Side-chain changes in a nanobody against dynein light chain

The starting design was a 119-residue nanobody that lay with its CDR3 loop along a strand of the target, dynein light chain from Plagiorchiida. All structures and binding effects described here were computed rather than measured, and however reasonable, they remain predictions.

Target sequence: MGEVSAIVEGCTMNDEMLEEAVAVSSEAMQQFTLNKDIAAYVKREFDKKYDKSWHCVVGRDYGSFVTHETEHFVDFRLEGLAFLLFKTV

Starting nanobody, numbered sequentially rather than by an antibody scheme: EVQLVESGGGLVQPGRSLTLSCAASGFTSSNYPMGWYRQAPGKQRELVAAINSGGTKYADSVKGRFTISRDNAKNSIYLQMNSLRPEDTALYYCARIFEGRQIIIALYWGQGTQVTVSS

Co-folded model of the target and the binder:
Amino acid sequence: MGEVSAIVEGCTMNDEMLEEAVAVSSEAMQQFTLNKDIAAYVKREFDKKYDKSWHCVVGRDYGSFVTHETEHFVDFRLEGLAFLLFKTV
Amino acid sequence: EVQLVESGGGLVQPGRSLTLSCAASGFTSSNYPMGWYRQAPGKQRELVAAINSGGTKYADSVKGRFTISRDNAKNSIYLQMNSLRPEDTALYYCARIFEGRQIIIALYWGQGTQVTVSS
């Protein structure tokens, strides 16, 4: 297939932002191996594109519950790695 | 409300066939890329087959054995599974897909239908 394949578990973002979240996360996984570095890259890119303050959690198996700005939340898996990406004031 | 309901799963012997169905409601399925995913115990959910206006795509492990199709009049998606193997045992999901540049995103899901291939 050669395409990046993501599985969305929860999402309030519009389609353009969702596509960007997956693309940036895939790019981070190509550049970094540590989950903390992947998360930092994704958070920083989203701060640049969509204003502060974004937060990103990356891992394989965790529970989460967060408060976020309306339409600024996504929870997805990419190649078995879970990403939680959301914005606060 | 977008809803996807899978059916047609069951217990079958190796080498046999099954047809899975996915009834879509709340949207016109022919307007969107659609796909079948599966998740075996202890494994990640994986894309098995996808269909859009440009054609069909298959995972290497099922090429030549599985066929995705749709019936627009019934707003339904199908997966014909032939020559089933024990490794095809999984919970099968129908999904509405967003296809970006080099990205496939499964955003809406059904509840799944179990396929068990065992002698």
């Amino acid at each position: 297939m050669g395409e990046v394949s993501a599985i969305v578990e929860g999402c309030t973002m519009n389609d353009e932002m969702l596509e960007e979240a997956v693309a940036v996360s895939s790019e981070a996984m190509q550049q970094f191996t540590l989950n903390k570095d992947i998360a930092a890259y994704v958070k920083r890119e989203f701060d640049k594109k969509y204003d502060k303050s974004w937060h990103c959690v990356v891992g394989r198996d965790y529970g989460s519950f967060v408060t976020h700005e309306t339409e600024h939340f996504v929870d997805f898996r990419l190649e078995g790695l879970a990403f939680l990406l959301f914005k606060t004031v | 409300e977008v809803q996807l309901v899978e059916s047609g799963g069951g217990l079958v012997q190796p080498g046999r066939s099954l047809t899975l169905s996915c009834a879509a409601s709340g949207f016109t399925s022919s307007n969107y890329p659609m796909g079948w995913y599966r998740q075996a115990p202890g494994k990640q959910r994986e894309l098995v087959a996808a269909i859009n206006s440009g054609g069909t795509k298959y995972a290497d492990s099922v090429k030549g054995r599985f066929t995705i199709s749709r019936d627009n009049a019934k707003n339904s998606i199908y997966l014909q599974m032939n020559s089933l193997r024990p490794e095809d045992t999984a919970l099968y999901y129908c999904a509405r897909i967003f296809e970006g540049r080099q990205i496939i995103i499964a955003l809406y899901w059904g509840q799944g239908t179990q396929v068990t291939v065992s002698s």

Binder residues Q102, I104 and A106 made backbone hydrogen bonds along the target strand at V4, A6 and V8. Binder I103, I105 and L107 rested on a largely nonpolar target surface formed by V8, C11, L18, V22 and A23, while framework residues Y37, R45 and W109 gathered around target I7. Salt bridges joined binder K57 to target E3 and binder R101 to target E19. Every change was made in the nanobody, and each variant was built on and compared with the running best, initially this design.

The variant combining Y58F and I105M was computed to be unfavorable. Binder Y58 had only grazed target M1, whereas I105 had rested against L18 and V22 of the target helix. The variant could not be placed reliably on the target, and this comparison alone could not separate the two changes.

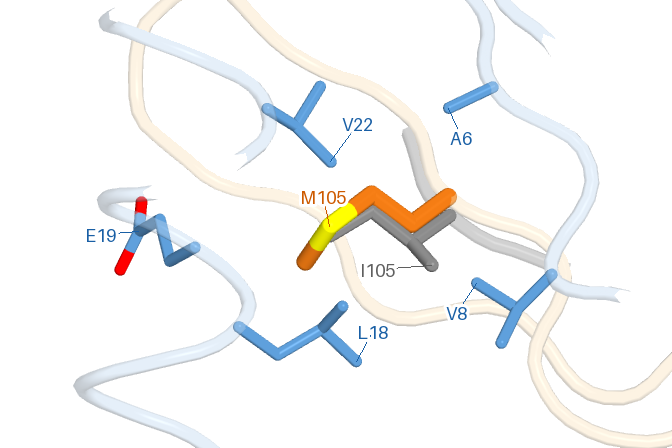
I105M near target L18, E19 and V22, with the old side chain gray, the new one orange and target residues blue. Here and below, any dashes link polar atoms that lie close in one sampled model; a bond that most other predictions lack is treated as absent in the text.

Pairing R101D with L107Y was computed to be neutral. Binder D101 gave up the salt bridge to target E19, while Y107 kept the leucine's contacts with target V8, C11 and L18 and added a hydrogen bond to the C11 backbone. Loss and gain may have cancelled, and neither change was kept.

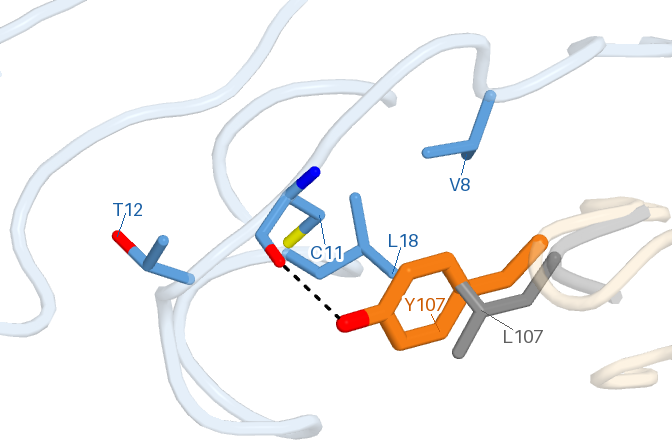
L107Y beside target V8, C11, T12 and L18.

I105M alone was disfavored by the calculation. Isoleucine had packed against target L18 and V22, and methionine again left the binding mode uncertain. This change was thus enough to do harm without Y58F, perhaps because a long, flexible chain fitted the helix less well than a compact one branched near the backbone.

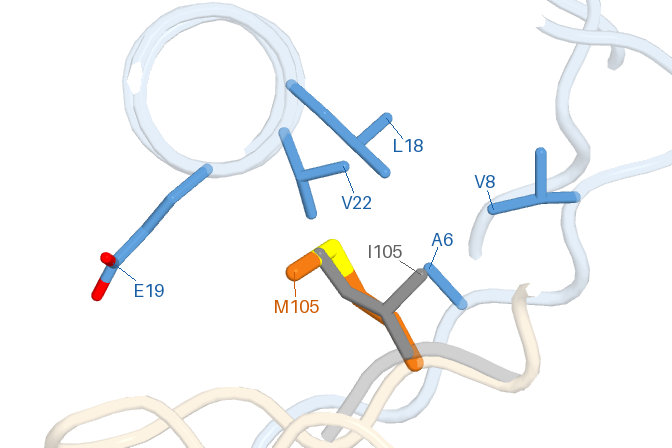
I105M with target A6, V8, L18, E19 and V22.

Together, R101G and I105L were expected to reduce affinity. Glycine removed the charge that had paired with target E19, and leucine shifted the branch point of the side chain facing target L18 and V22. No dependable model of the complex emerged, and either change could have been responsible.

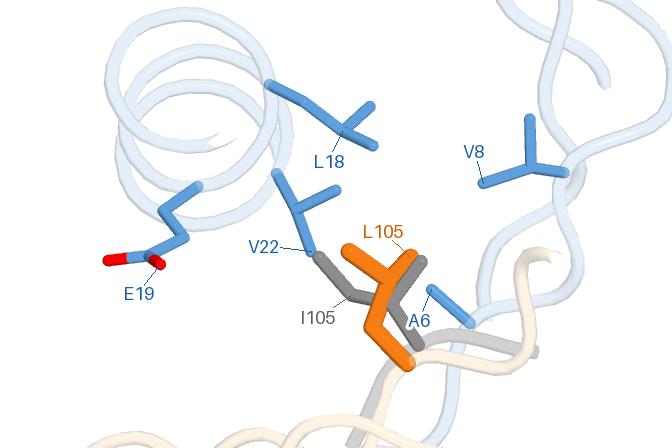
I105L near target L18, E19 and V22.

Y58M was expected to leave affinity about the same. The tyrosine's glancing touch on target M1 gave way to no consistent contact, suggesting that this CDR2 side chain contributed little. The starting design remained the running best.

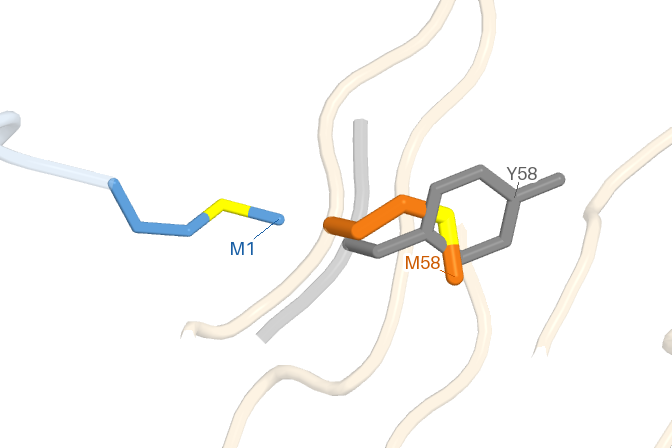
Y58M beside target M1.

The combination of F98E and L107R was strongly favored by the calculation and became the running best. Binder R107 preserved the packing on target V8, C11 and L18, and added a hydrogen bond to the backbone of target M13 and a salt bridge to target D15. Arginine can suit such a site because its hydrocarbon stem covers nonpolar surface while its charged tip reaches polar partners.

Binder F98 had leaned on target E19, whereas E98 lay against target D15, a potentially repulsive pairing. Elsewhere, binder Y37 gained a hydrogen bond to target S5, and Q102 lost its backbone bond to target V4. The chemistry pointed toward R107 as the source of the gain, but neither change was tested alone.

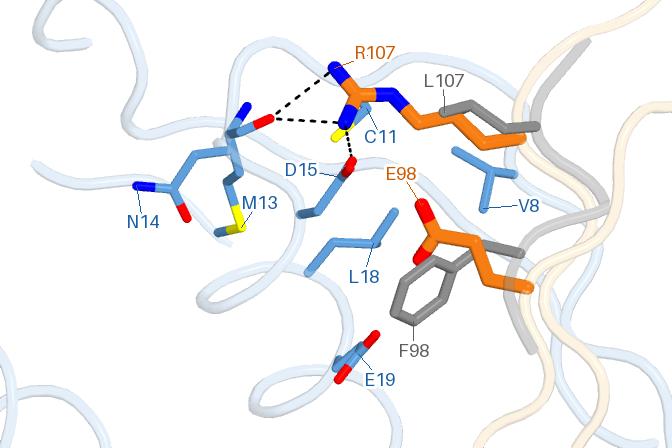
L107R and F98E among target V8, C11, M13, D15, L18 and E19.

I103L with I105Y was computed to be highly unfavorable. Binder residue 103 exchanged its contact with target L78 for one with E19, and residue 105 exchanged target V22 for A6. Between them, binder I104 lost its backbone bonds to target V4 and A6 and bonded to S5 instead. The altered side chains, possibly through the bulk of tyrosine, appeared to push the paired strands out of register.

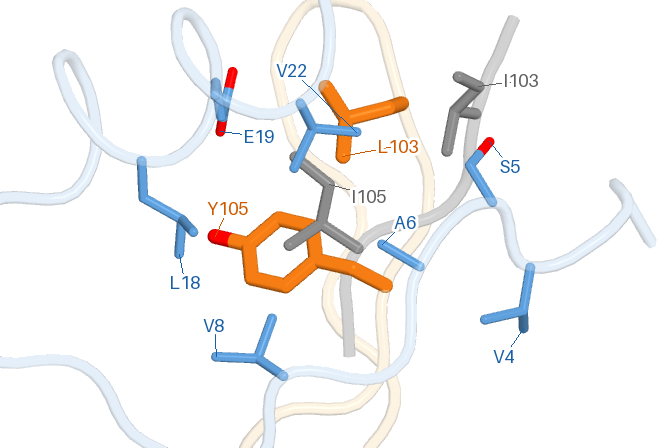
I105Y and I103L with target V4, S5, A6, L18, E19 and V22.

The variant carrying A59L and R101G was expected to enhance affinity, and both changes were carried forward. Neither position held a persistent target contact before or after, since binder R101 no longer bridged to target E19 in the running best. The contacts did not explain the gain.

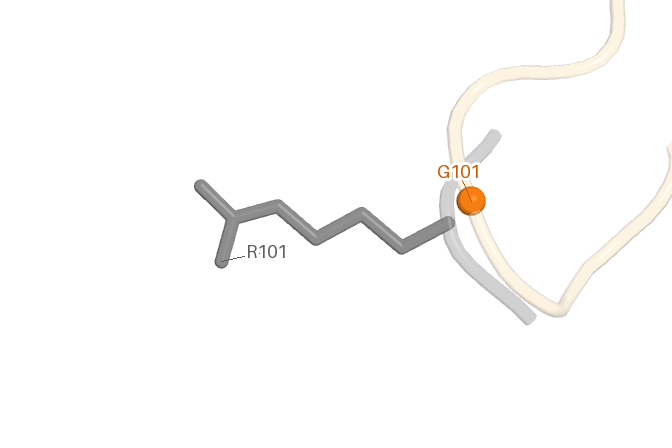
R101G, with no target residue close enough to be drawn.

I104R was strongly disfavored by the calculation. Isoleucine had packed against target M1 and G2. Arginine kept the strand pairing, but lay against target S5 and hydrogen-bonded to the G2 backbone, while binder Y37 lost its packing on S5. The new polar bond apparently could not repay the lost nonpolar contact at the target's N terminus.

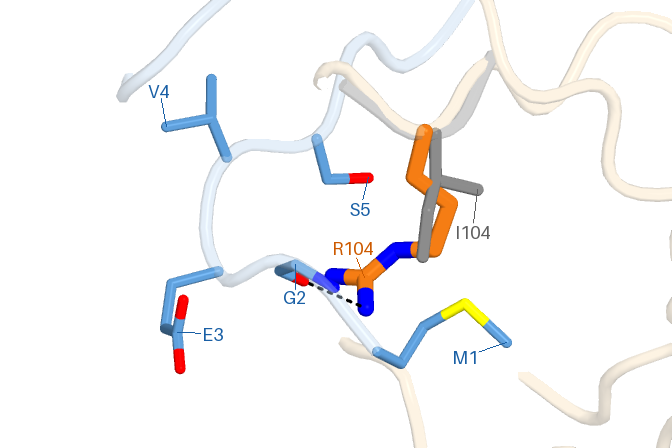
I104R beside target M1, G2, E3, V4 and S5.

At the same position, I104L was computed to be favorable and joined the running best. Leucine retained both the packing on target M1 and G2 and the backbone bonds to target V4 and A6. Target E3 gained packing from binder K57 and a backbone bond from binder Q102, so a different shape of equally nonpolar side chain may have helped the N terminus settle.

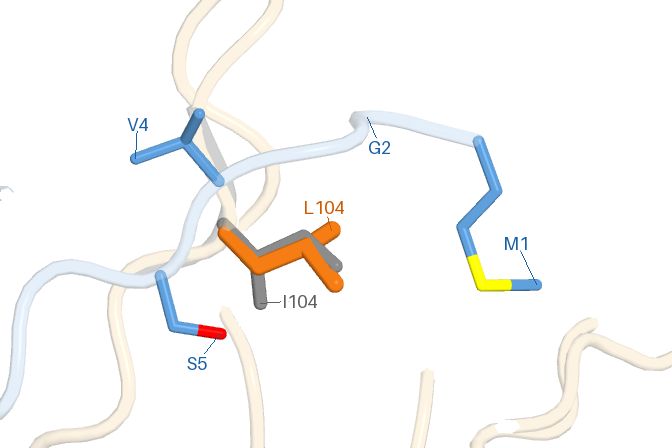
I104L beside target M1, G2, V4 and S5.

I105F was expected to reduce affinity sharply. Isoleucine had fitted against target L18, E19 and V22, and with phenylalanine no trustworthy arrangement of the complex was found. Nonpolar character alone seemed insufficient here, and the ring was probably too large for the space.

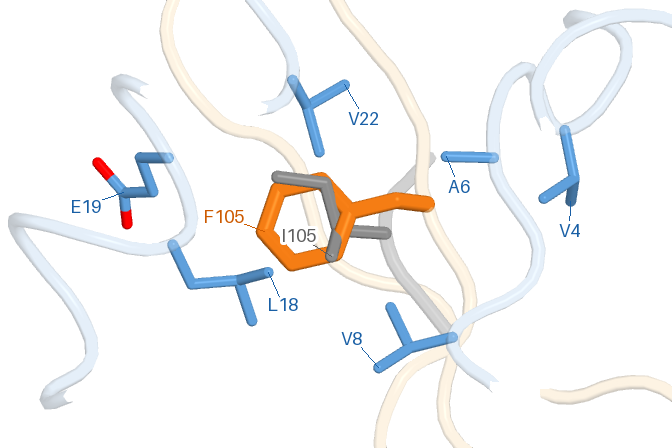
I105F among target V4, A6, V8, L18, E19 and V22.

Q102G was disfavored by the calculation. Glutamine had made a backbone hydrogen bond to target E3, whereas glycine only brushed target G2, E3 and V4. Although glycine has the atoms for the same bond, its flexibility may have loosened this end of the binder strand.

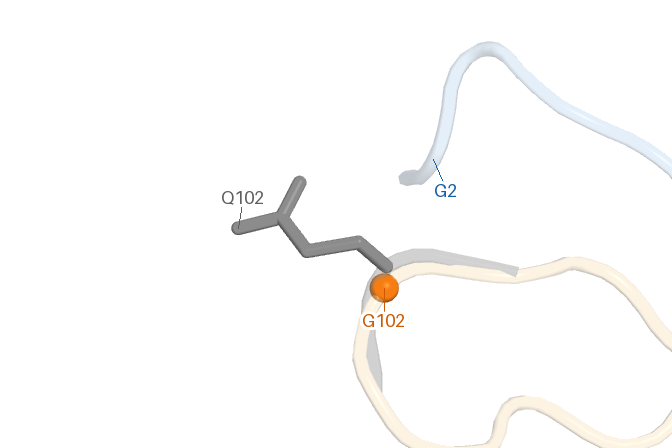
Q102G near target G2.

Combining L104Y with R107A was computed to be very unfavorable. Binder Y104 kept its backbone bonds but packed on target E3 and S5 in place of M1 and G2. Binder A107 reached only target V8, giving up the arginine's contacts with target C11, M13, D15 and L18. Both sites lost interactions, so the cost could not be assigned to either.

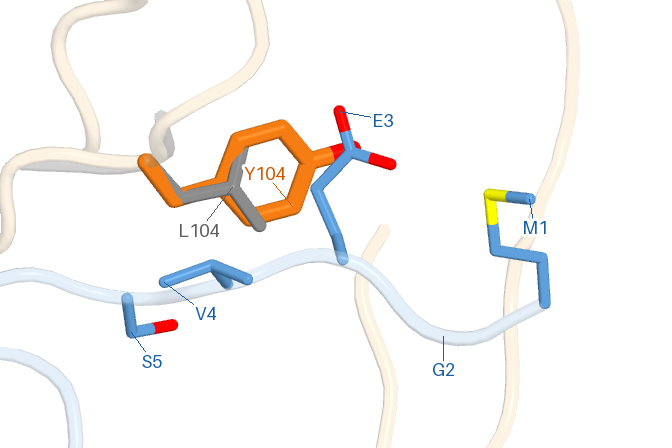
L104Y with target M1, G2, E3, V4 and S5.

A106M was neither favored nor disfavored by the calculation, and alanine was retained. The backbone bonds to target A6 and V8 persisted. Methionine added packing on target I7 as binder Y37 lost its own, which suggested that one contact had simply replaced another.

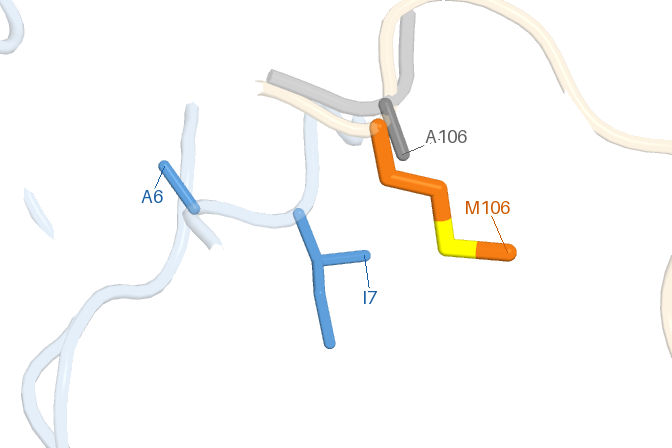
A106M beside target A6 and I7.

The variant with K57D and L104H was expected to reduce affinity greatly. Binder D57 still touched target M1 but lost the salt bridge to target E3. Binder H104 kept the strand pairing while leaving target M1 and G2 for S5, and binder Q102 lost its backbone bond to target E3. The shift at 104 resembled those of arginine and tyrosine, although the charge reversal could also have contributed.

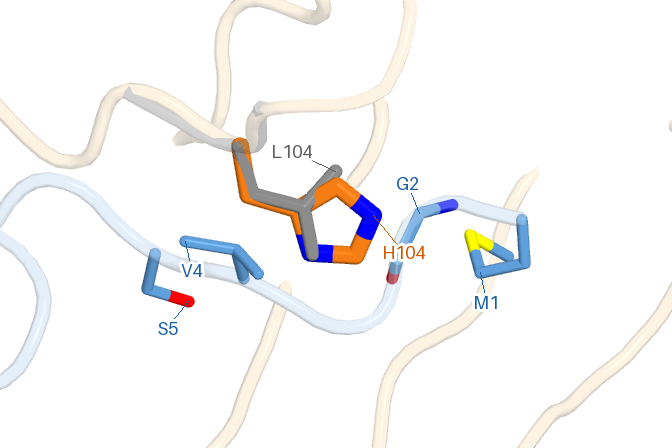
L104H near target M1, G2, V4 and S5.

I105D was computed to be strongly unfavorable. Isoleucine had nestled against target L18, E19 and V22, but the aspartate variant had no convincing placement on the target. Holding the old position would probably have buried a negative charge against nonpolar side chains and close to the like charge of target E19.

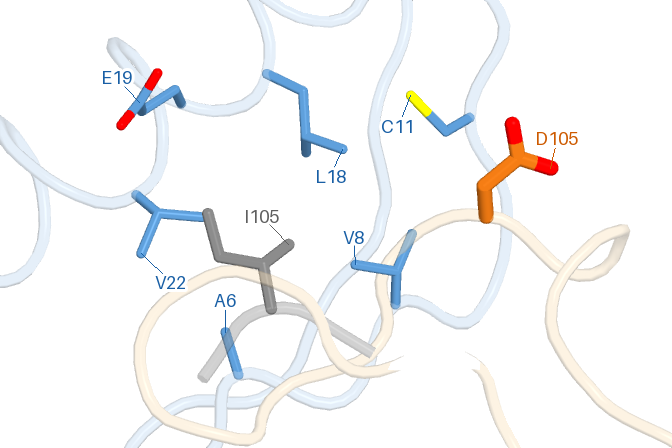
I105D, laid onto the earlier design's pose, near target L18, E19 and V22.

K57L together with Q102E was computed to make little difference and was not kept. Binder L57 packed on target M1 and E3 without the lysine's salt bridge, and binder E102 lost the backbone bond to E3. Neither polar interaction appeared essential, so the earlier cost of Q102G more likely reflected flexibility than the loss of that bond alone.

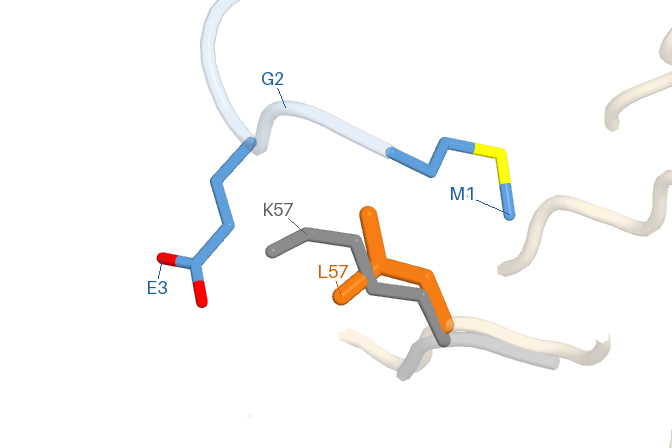
K57L beside target M1, G2 and E3.

With G100R, affinity was expected to stay much as it was, and glycine was kept. The glycine had scarcely reached target E19, whereas arginine formed a salt bridge with target E20 and rested on A23. Binder I103 meanwhile lost its contact with target L78, which may have offset the additions.

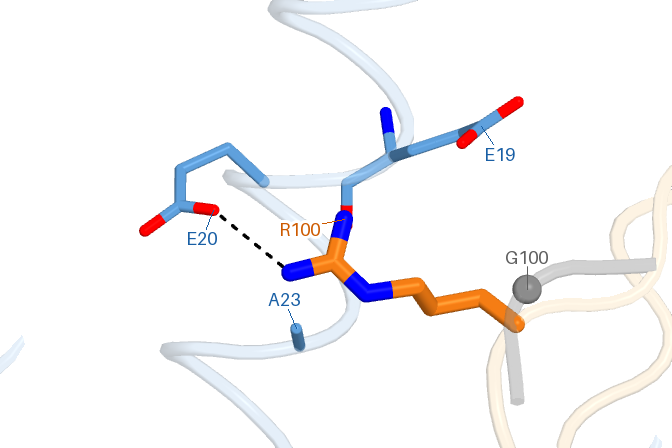
G100R near target E19, E20 and A23.

L104E was heavily disfavored by the calculation. Glutamate kept the leucine's contact with target M1 and its backbone bond to A6, but lost the packing on G2 and the bond to V4. Binder K57 also lost its salt bridge to target E3. An acidic group so near E3 may have repelled the target's N terminus and frayed the strand pairing.

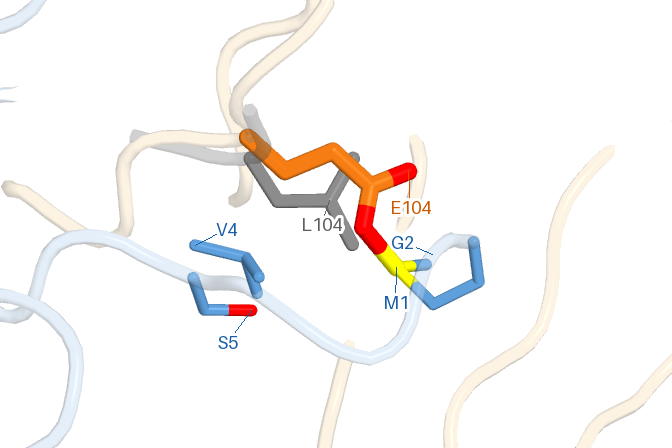
L104E beside target M1, G2, V4 and S5.

The best design overall carried A59L, F98E, R101G, I104L and L107R. It was computed to be far more favorable than the starting design, and its interface was predicted with confidence.

Final nanobody sequence: EVQLVESGGGLVQPGRSLTLSCAASGFTSSNYPMGWYRQAPGKQRELVAAINSGGTKYLDSVKGRFTISRDNAKNSIYLQMNSLRPEDTALYYCARIEEGGQILIARYWGQGTQVTVSS

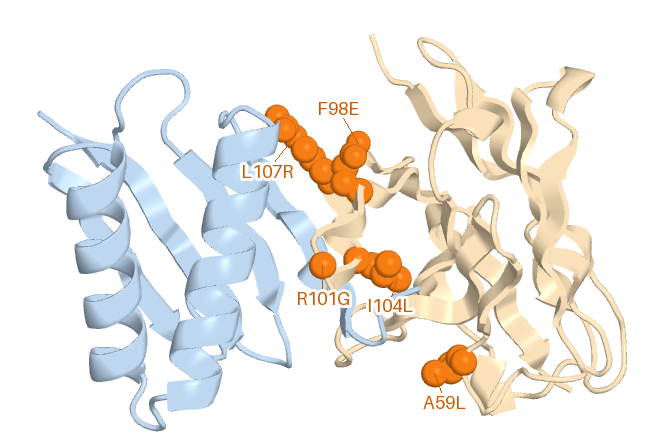
The whole final complex, with the target pale blue, the binder pale orange and the side chains that differ from the start as orange spheres.

For this target, the predictions favored a CDR3 that paired with the strand from V4 to V8 through the backbones of binder residues 104 and 106, supported by framework Y37, R45 and W109 around target I7. Binder 105, facing target L18 and V22, did best as isoleucine, with I103 packing alongside it. Binder 104 called for an aliphatic side chain against target M1 and G2, with leucine preferred to isoleucine. At binder 107, arginine, favored in company with E98, covered the nonpolar patch while reaching target M13 and D15.

The predictions argued against rings or charges at binder 104 and 105, against even methionine at 105, and against glycine at 102. Binder positions 58, 100 and 106 tolerated other side chains, but added contacts at 100 and 106 brought no computed gain.